Client: The target is the DUF4158 domain-containing protein from Actinomycetes: MARTPLDLDELVEHWTLLKDEQGLVSGKRGATRLGFAVVLKFYTQYGRCPRNRAELPGEAVEFVARQVQVPASELDLYDWTGRTVEYLRA

My starting nanobody, numbered sequentially, is: QVQLVESGGGLVQAGGSLRLSCAASESISSFNAIGWFRQAPGPEREFVATIFLDDGSTYYRNSVKGRFTISRDNAKNTVYLQMNNMKPEDTAVYYCAASGSSFAFRESNFDYWGQGTQVTVSS

This is the structural model for those sequences.
Amino acid sequence: MARTPLDLDELVEHWTLLKDEQGLVSGKRGATRLGFAVVLKFYTQYGRCPRNRAELPGEAVEFVARQVQVPASELDLYDWTGRTVEYLRA
Amino acid sequence: QVQLVESGGGLVQAGGSLRLSCAASESISSFNAIGWFRQAPGPEREFVATIFLDDGSTYYRNSVKGRFTISRDNAKNTVYLQMNNMKPEDTAVYYCAASGSSFAFRESNFDYWGQGTQVTVSS
């Protein structure tokens, strides 16, 4: 079953880091910065963290990558078992 | 200190074209992004288009993609919005805005704003 591509209106609405969220990534770099940001925005939409990379739409990853100024390919290095889940529960 | 001045607005018939200009009081290369927003009677200003000034990447709201083109001229410190095949729903006050951040998609993430230029599309 084909996934409907996200258009920019949806990306702006759901995948733009808000000002308070921008502070949460300010001290992070590389894969951690990008991975945290995409998981955060996924969490704000679905109320849970993604289980794996495949749940993240490519268009959303690219959009977030632009904002945090980390190449989208860095997401391949992100540790999906990590601290973002613990932070988001707080 | 930073001033943005829009020009080029006016009345156009449906299907017509206008080009808006946003002249900056300093080098546009000093910003991360410049964008266009519009405000019709009623709801809030809506995102129209953004250009990132490091690599020239462009982003467009869905309803204008393919009809509007954002571009820049660094020598003139000016960003343009070329609006083709205009529709009555494009009627709005258009605002130019500049951001010192890379989160340049929401109104609240832009630091500097022009005064706006009226665009009216008659059917």
């Amino acid at each position: 079953m084909a996934r409907t591509p996200l258009d920019l209106d949806e990306l702006v609405e759901h995948w733009t880091l808000l000002k308070d969220e921008q502070g949460l990534v300010s001290g992070k770099r590389g894969a951690t910065r990008l991975g945290f940001a995409v998981v955060l925005k996924f969490y704000t939409q679905y109320g849970r963290c993604p289980r794996n990379r495949a749940e993240l739409p490519g268009e959303a990853v690219e959009f977030v990558a632009r904002q945090v100024q980390v190449p989208a390919s860095e997401l391949d290095l992100y540790d999906w078992t990590g601290r973002t889940v613990e932070y988001l529960r707080a | 200190q930073v001033q943005l001045v829009e020009s080029g607005g006016g009345l156009v018939q449906a299907g017509g074209s206008l080009r808006l200009s946003c002249a900056a009081s300093e080098s546009i290369s000093s910003f991360n992004a410049i964008g266009w927003f519009r405000q019709a009677p009623g709801p809030e200003r809506e995102f129209v288009a953004t250009i990132f000034l490091d690599d020239g990447s462009t982003y467009y709201r869905n309803s204008v993609k393919g009809r509007f083109t954002i571009s820049r001229d660094n020598a003139k410190n000016t960003v343009y919005l070329q609006m083709n095949n205009m529709k009555p729903e494009d009627t709005a006050v258009y605002y130019c805005a500049a951001s010192g951040s890379s989160f340049a998609f929401r109104e609240s993430n832009f630091d500097y704003w022009g005064q706006g230029t009226q665009v009216t599309v008659s059917s």

Consultant: All structures and binding outcomes here are computed, and none has been checked by experiment.

Client: The first round pairs Y59W with S102Q. The binder's Y59, in CDR2, rests against target L8 and R66, while S102, in CDR3, touches target Q67 and Q69 and hydrogen-bonds to the Q67 backbone. Where does this variant stand against the baseline, our starting design?

Consultant: Behind it in predicted binding, with no dependable placement on the target. Both side chains grow, so crowding is possible at either site.

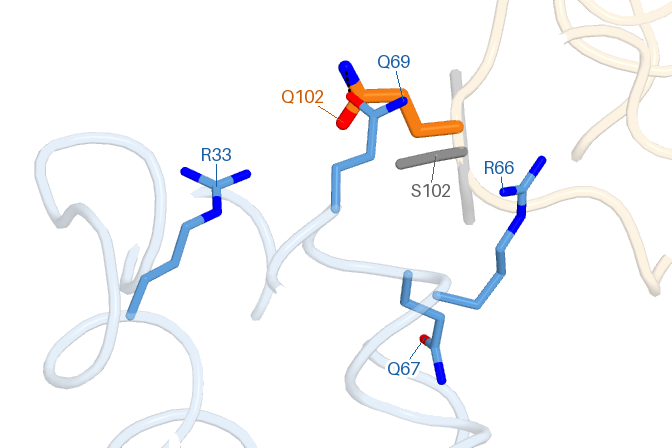
S102Q beside target R33, R66, Q67 and Q69, with the old side chain gray, the new one orange and target residues blue. Only one of the repeated predictions is pictured each time, with dashes for its possible hydrogen bonds; the discussion ignores those that don't recur across predictions.

Client: Binder D54, in CDR2, forms a salt bridge with target R66, and N109, in CDR3, hydrogen-bonds to target Q22. Is binding impaired by D54W with N109S?

Consultant: Yes, severely, according to the prediction, and the docking becomes uncertain. Tryptophan cannot pair charges with arginine, and serine may be too short to reach Q22. Either loss could be responsible.

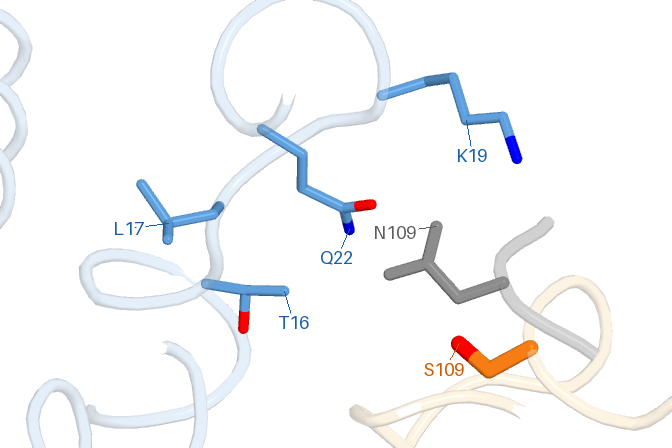
N109S with target T16, L17, K19 and Q22.

Client: With S102G alone, removing the serine side chain that meets target Q67 and Q69, would the complex be more or less stable?

Consultant: Much less stable in the model, which finds no convincing arrangement. Glycine gives up those side-chain contacts and probably makes CDR3 more flexible too.

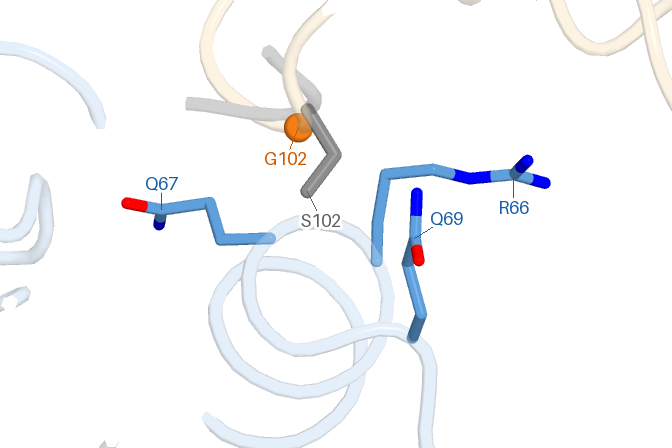
S102G with target R66, Q67 and Q69.

Client: Binder F103, in CDR3, lies against target L17, Q22 and Q67, and Y59 against L8 and R66. Does Y59Q with F103V gain or lose affinity?

Consultant: It loses a great deal of predicted affinity, and its position is unresolved. Two aromatic rings disappear together, plausibly leaving gaps at both sites.

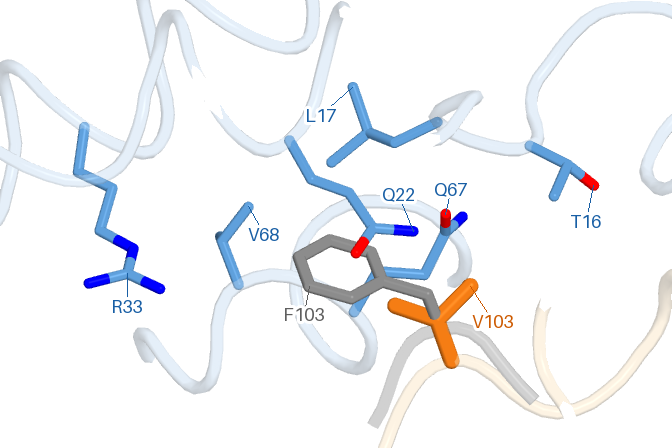
F103V with target T16, L17, Q22, R33, Q67 and V68.

Client: In CDR3, F105 nestles against target V12, F63 and Q67, and S108 makes a backbone hydrogen bond to target K19. I only have budget for improvements. Does F105Y with S108Y qualify?

Consultant: It doesn't; predicted binding drops sharply, leaving no trustworthy geometry. An added hydroxyl may be unwelcome beside the greasy V12 and F63, though this pair alone cannot establish that.

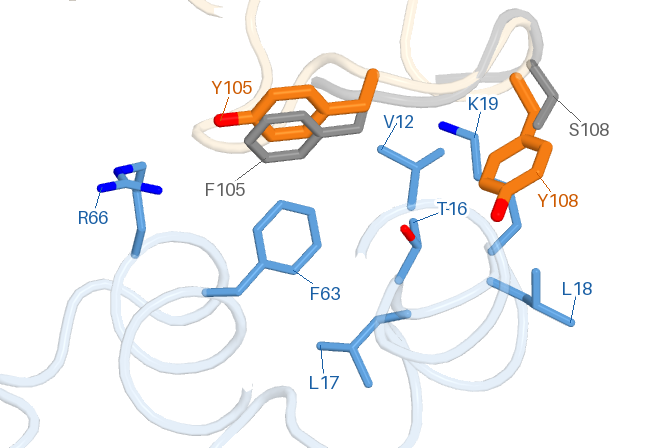
F105Y and S108Y with target V12, T16, L17, L18, K19, F63 and R66.

Client: Evaluate F52Q with S108Y: better, worse or equivalent? Binder F52, in CDR2, leans on target R66, and S108 has that bond to K19.

Consultant: About equivalent in the prediction, so the baseline stays. Q52 makes no lasting contact, but Y108 touches target L18 and hydrogen-bonds to the L17 backbone. Binder F103 picks up target F63 and R66, Y59 trades packing on R66 for a hydrogen bond, and S102 loses Q67. Gains may offset losses. Since Y108 can be accommodated, F105Y becomes the likelier culprit in the previous round.

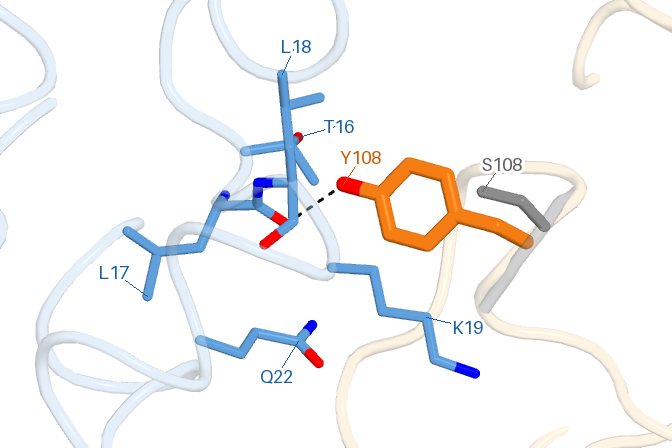
S108Y with target T16, L17, L18, K19 and Q22.

Client: Where does Y59D with S108G stand against the baseline? The old residues contact target L8 and R66, and K19, respectively.

Consultant: Far behind in predicted binding, without a settled docking. Aspartate might seem suited to R66, but it cannot cover the hydrophobic L8 as a ring does. Glycine could also loosen CDR3.

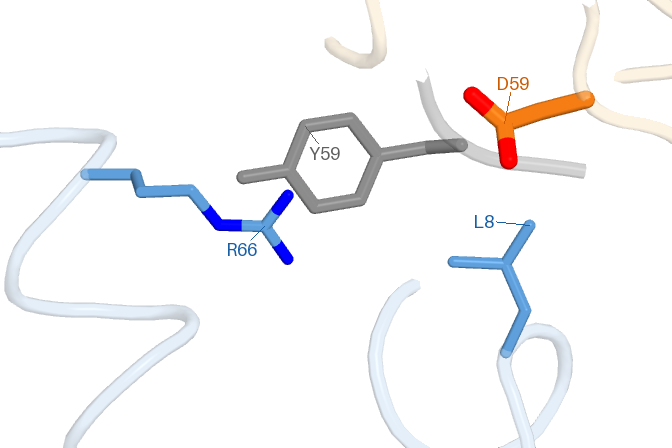
Y59D with target L8 and R66.

Client: Binder N32, in CDR1, only grazes target Q69, whereas F105 sits against V12, F63 and Q67. Is binding impaired by N32A with F105E?

Consultant: Yes, heavily, as modelled, and no clear pose emerges. I suspect the cost of putting a charge against a hydrophobic patch, although N32A is not tested separately.

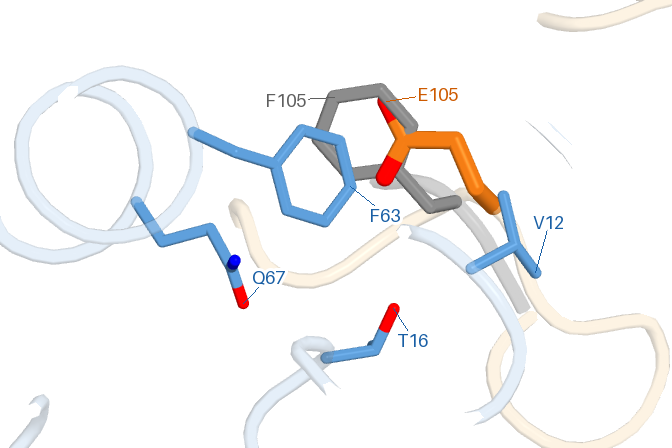
F105E with target V12, T16, F63 and Q67.

Client: Would F52Y with S108W make the complex more or less stable? They replace the ring on target R66 and the serine bonded to K19.

Consultant: Far less stable, by prediction, with an unreliable placement. The added hydroxyl or the bulky tryptophan may fit poorly; this round cannot separate them.

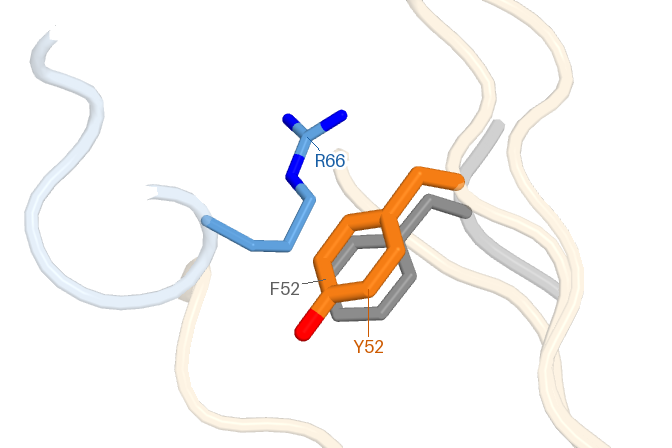
F52Y with target R66.

Client: Does N32K with S102Y gain or lose affinity? N32 brushes target Q69, while S102 touches Q67 and Q69 and bonds to the Q67 backbone.

Consultant: It gains predicted affinity and becomes the baseline, with both replacements carried forward. K32 has no persistent contact. Y102 loses the hydrogen bond but still lies against both glutamines. Binder R106 gains contact with target L18, while Y59 lets go of R66. A broad ring may cover the glutamines better than serine, but the credit belongs to the pair.

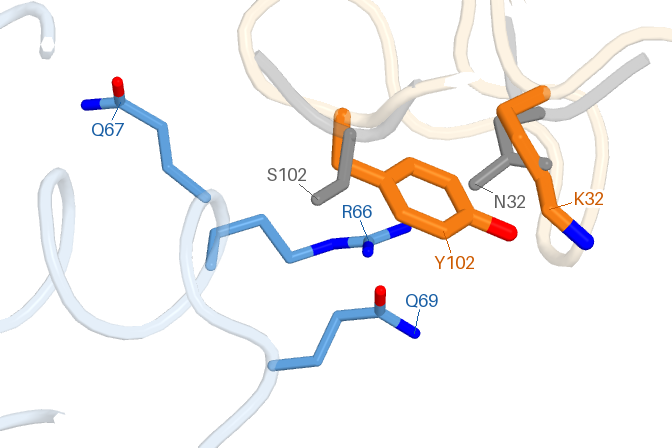
S102Y and N32K with target R66, Q67 and Q69.

Client: Y102 now rests on target Q67 and Q69. Does Y102E qualify for my budget?

Consultant: It doesn't; computed binding falls steeply, and the pose is no longer credible. Despite target R66 nearby, a negative charge apparently cannot substitute for the ring's flat surface.

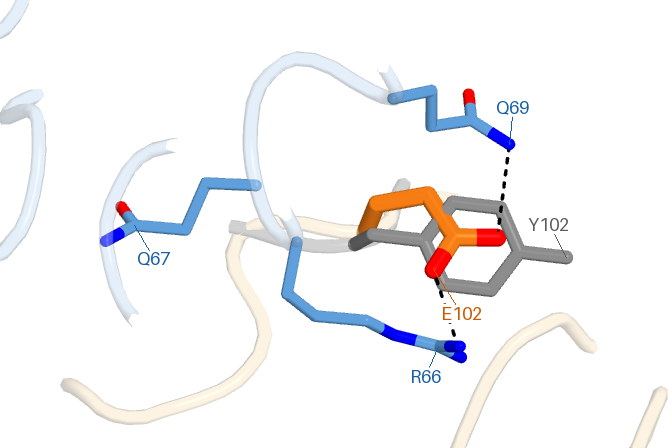
Y102E with target R66, Q67 and Q69.

Client: Evaluate Y102L with N109D. Y102 covers those glutamines, and N109 now hydrogen-bonds to both target Q22 and the L17 backbone.

Consultant: A much worse binder in the prediction, with no firm placement. Leucine lacks the flat ring, and aspartate lacks asparagine's hydrogen-bond donor. Either could matter.

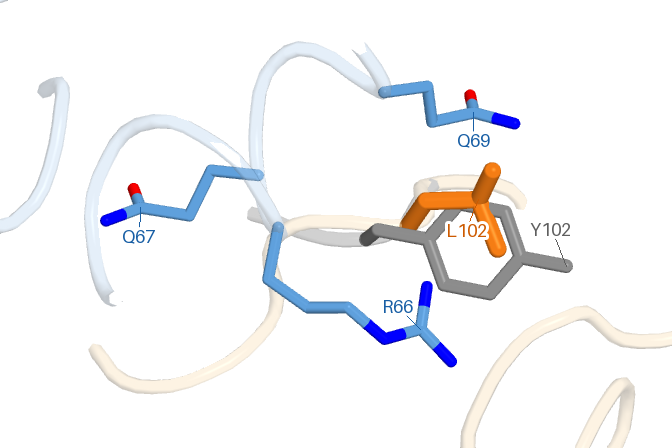
Y102L, with the variant laid onto the earlier design's pose, beside target R66, Q67 and Q69.

Client: Binder L53, in CDR2, has no regular contact with the target. Where does L53M stand against the baseline?

Consultant: Roughly level in predicted binding, so it is not adopted here. M53 also stays off the target, which probably explains the tolerance, although the salt bridge from binder framework R61 to target D9 drops out.

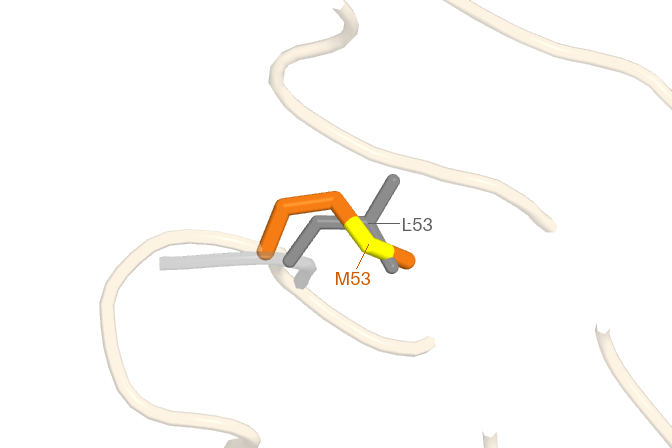
L53M, with no target residue close enough to draw.

Client: Is binding impaired by Y102H with E107R? Y102 lies on target Q67 and Q69, while its CDR3 neighbor E107 has no steady partner.

Consultant: No, predicted binding is about preserved, and the baseline stands. H102 keeps both glutamine contacts, R107 finds no partner, and binder R106 loses target L18. Histidine's flat, polar ring may partly stand in for tyrosine, though R107 could mask a cost.

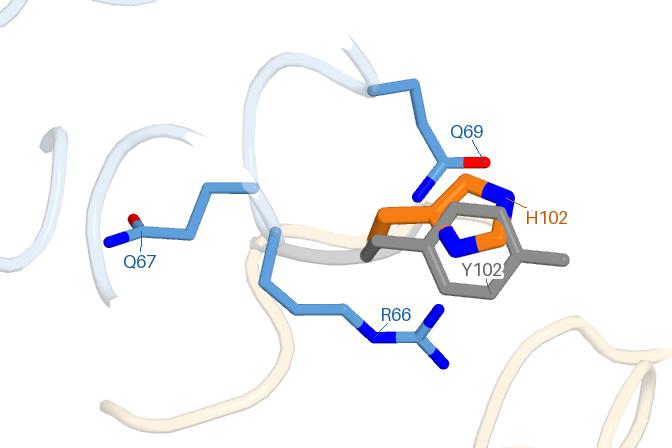
Y102H with target R66, Q67 and Q69.

Client: Binder D111, in CDR3, only skims target K19. With D111N, plus Y102R replacing the ring on Q67 and Q69, would the complex be more or less stable?

Consultant: Much less stable, as computed. N111 still skims K19. R102 keeps Q69 but puts a positive charge near target R66, which loses binder F52 and the D54 salt bridge despite new contacts from S57 and Y59. Repulsion is the likely explanation, though D111N also removes a charge complementary to K19.

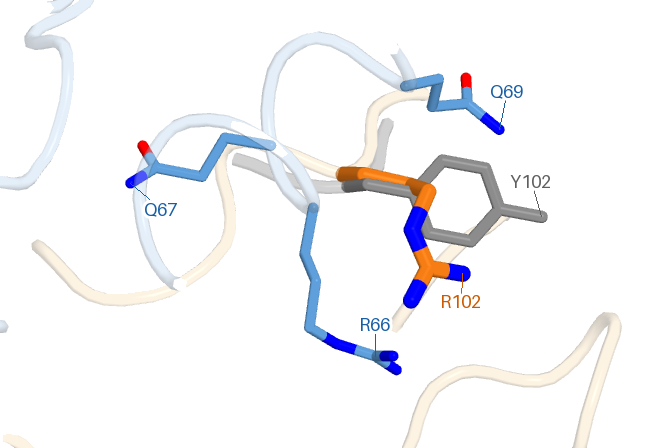
Y102R with target R66, Q67 and Q69.

Client: Does D54S with Y102S gain or lose affinity? D54 pairs with target R66, and Y102 covers Q67 and Q69.

Consultant: It loses predicted affinity. S54 has no stable contact, while S102 touches both glutamines and restores the bond to the Q67 backbone. Binder K32 hydrogen-bonds to target Q69, and S57 and Y59 to R66. These bonds apparently do not make up for losing a salt bridge and a ring together.

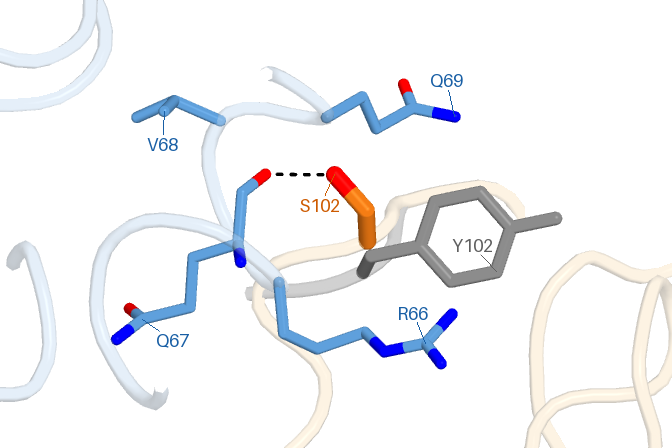
Y102S with target R66, Q67, V68 and Q69.

Client: Does L53M with S108E qualify for my budget? L53 sits off the target, and S108 now only grazes target K19.

Consultant: It qualifies; predicted binding goes up, and both replacements enter the baseline. M53 remains out of contact, and E108 lightly brushes target L18 and K19. Binder S57 gains a hydrogen bond to target R66, while R106 loses L18. Since L53M alone is neutral, S108E or the combination probably matters. Attraction to K19 is plausible, but E108 forms no salt bridge.

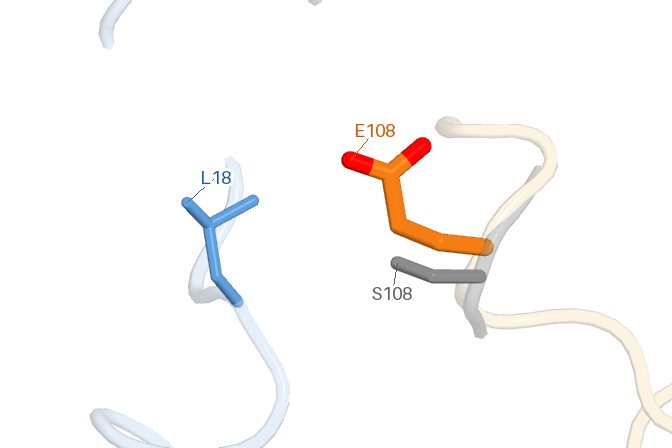
S108E with target L18.

Client: Evaluate E107R by itself, where the glutamate has no steady target contact.

Consultant: A better binder in the prediction, and it becomes the baseline. R107 has no lasting partner either, but neighboring R106 regains target L18. The effect may be indirect, through the shape of CDR3; the contacts do not fully explain it.

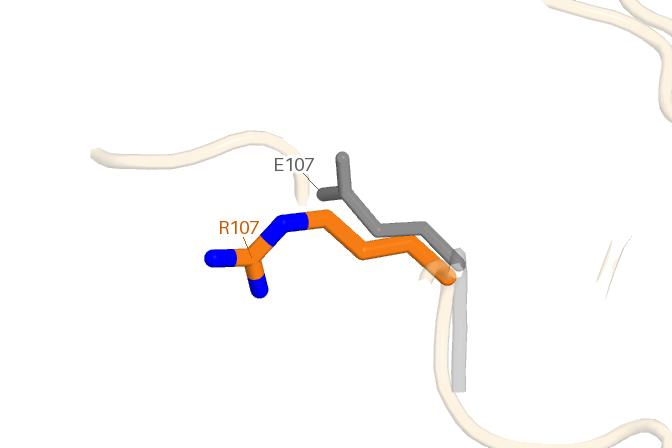
E107R, with no target residue near enough to draw.

Client: Binder F52 still leans on target R66. Where does F52Y alone stand against the baseline?

Consultant: Behind it in predicted binding, so F52 stays. Y52 still lies against R66, and binder framework N62 gains packing against target D9. The contacts do not account for the decline.

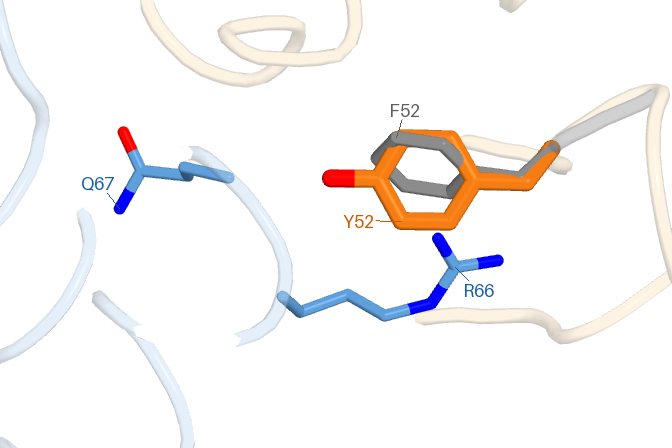
F52Y with target R66 and Q67.

Client: Which design is best overall?

Consultant: The one carrying N32K, L53M, S102Y, E107R and S108E. It has a confidently modelled interface and is predicted to bind far better than the start: QVQLVESGGGLVQAGGSLRLSCAASESISSFKAIGWFRQAPGPEREFVATIFMDDGSTYYRNSVKGRFTISRDNAKNTVYLQMNNMKPEDTAVYYCAASGSYFAFRRENFDYWGQGTQVTVSS

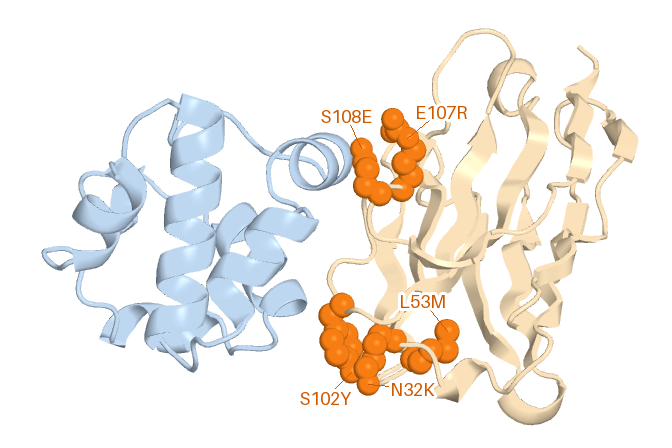
The whole final complex, with the target pale blue, the binder pale orange and side chains that differ from the start as orange spheres.

Client: What does this target want from a binder?

Consultant: The predictions favor aromatic rings on its exposed hydrophobic residues: binder F47 on target L8 and V12, Y59 on L8, F103 on L17, Q22 and Q67, and F105 on V12, F63 and Q67. At binder 102 they favor tyrosine across target R66, Q67 and Q69, with histidine a possible alternative.

Complementary charges surround that packing. Binder D54 and D55 pair with target R66, which F52 also covers; R61 pairs with D9, and D111 with K19. Binder N62 hydrogen-bonds to target D9, R106 to the E13 backbone, and N109 to Q22 and the L17 backbone. At the edge, the predictions favor R107 alongside E108, though neither grips the target directly.

They argue against glycine or glutamate at 102, tyrosine at 52, and probably a positive charge near target R66. Variants replacing D54, Y59, F103, F105 or N109 all fare worse in the predictions, but always with a second replacement present, so keeping those residues is a sensible precaution whose individual value is less certain.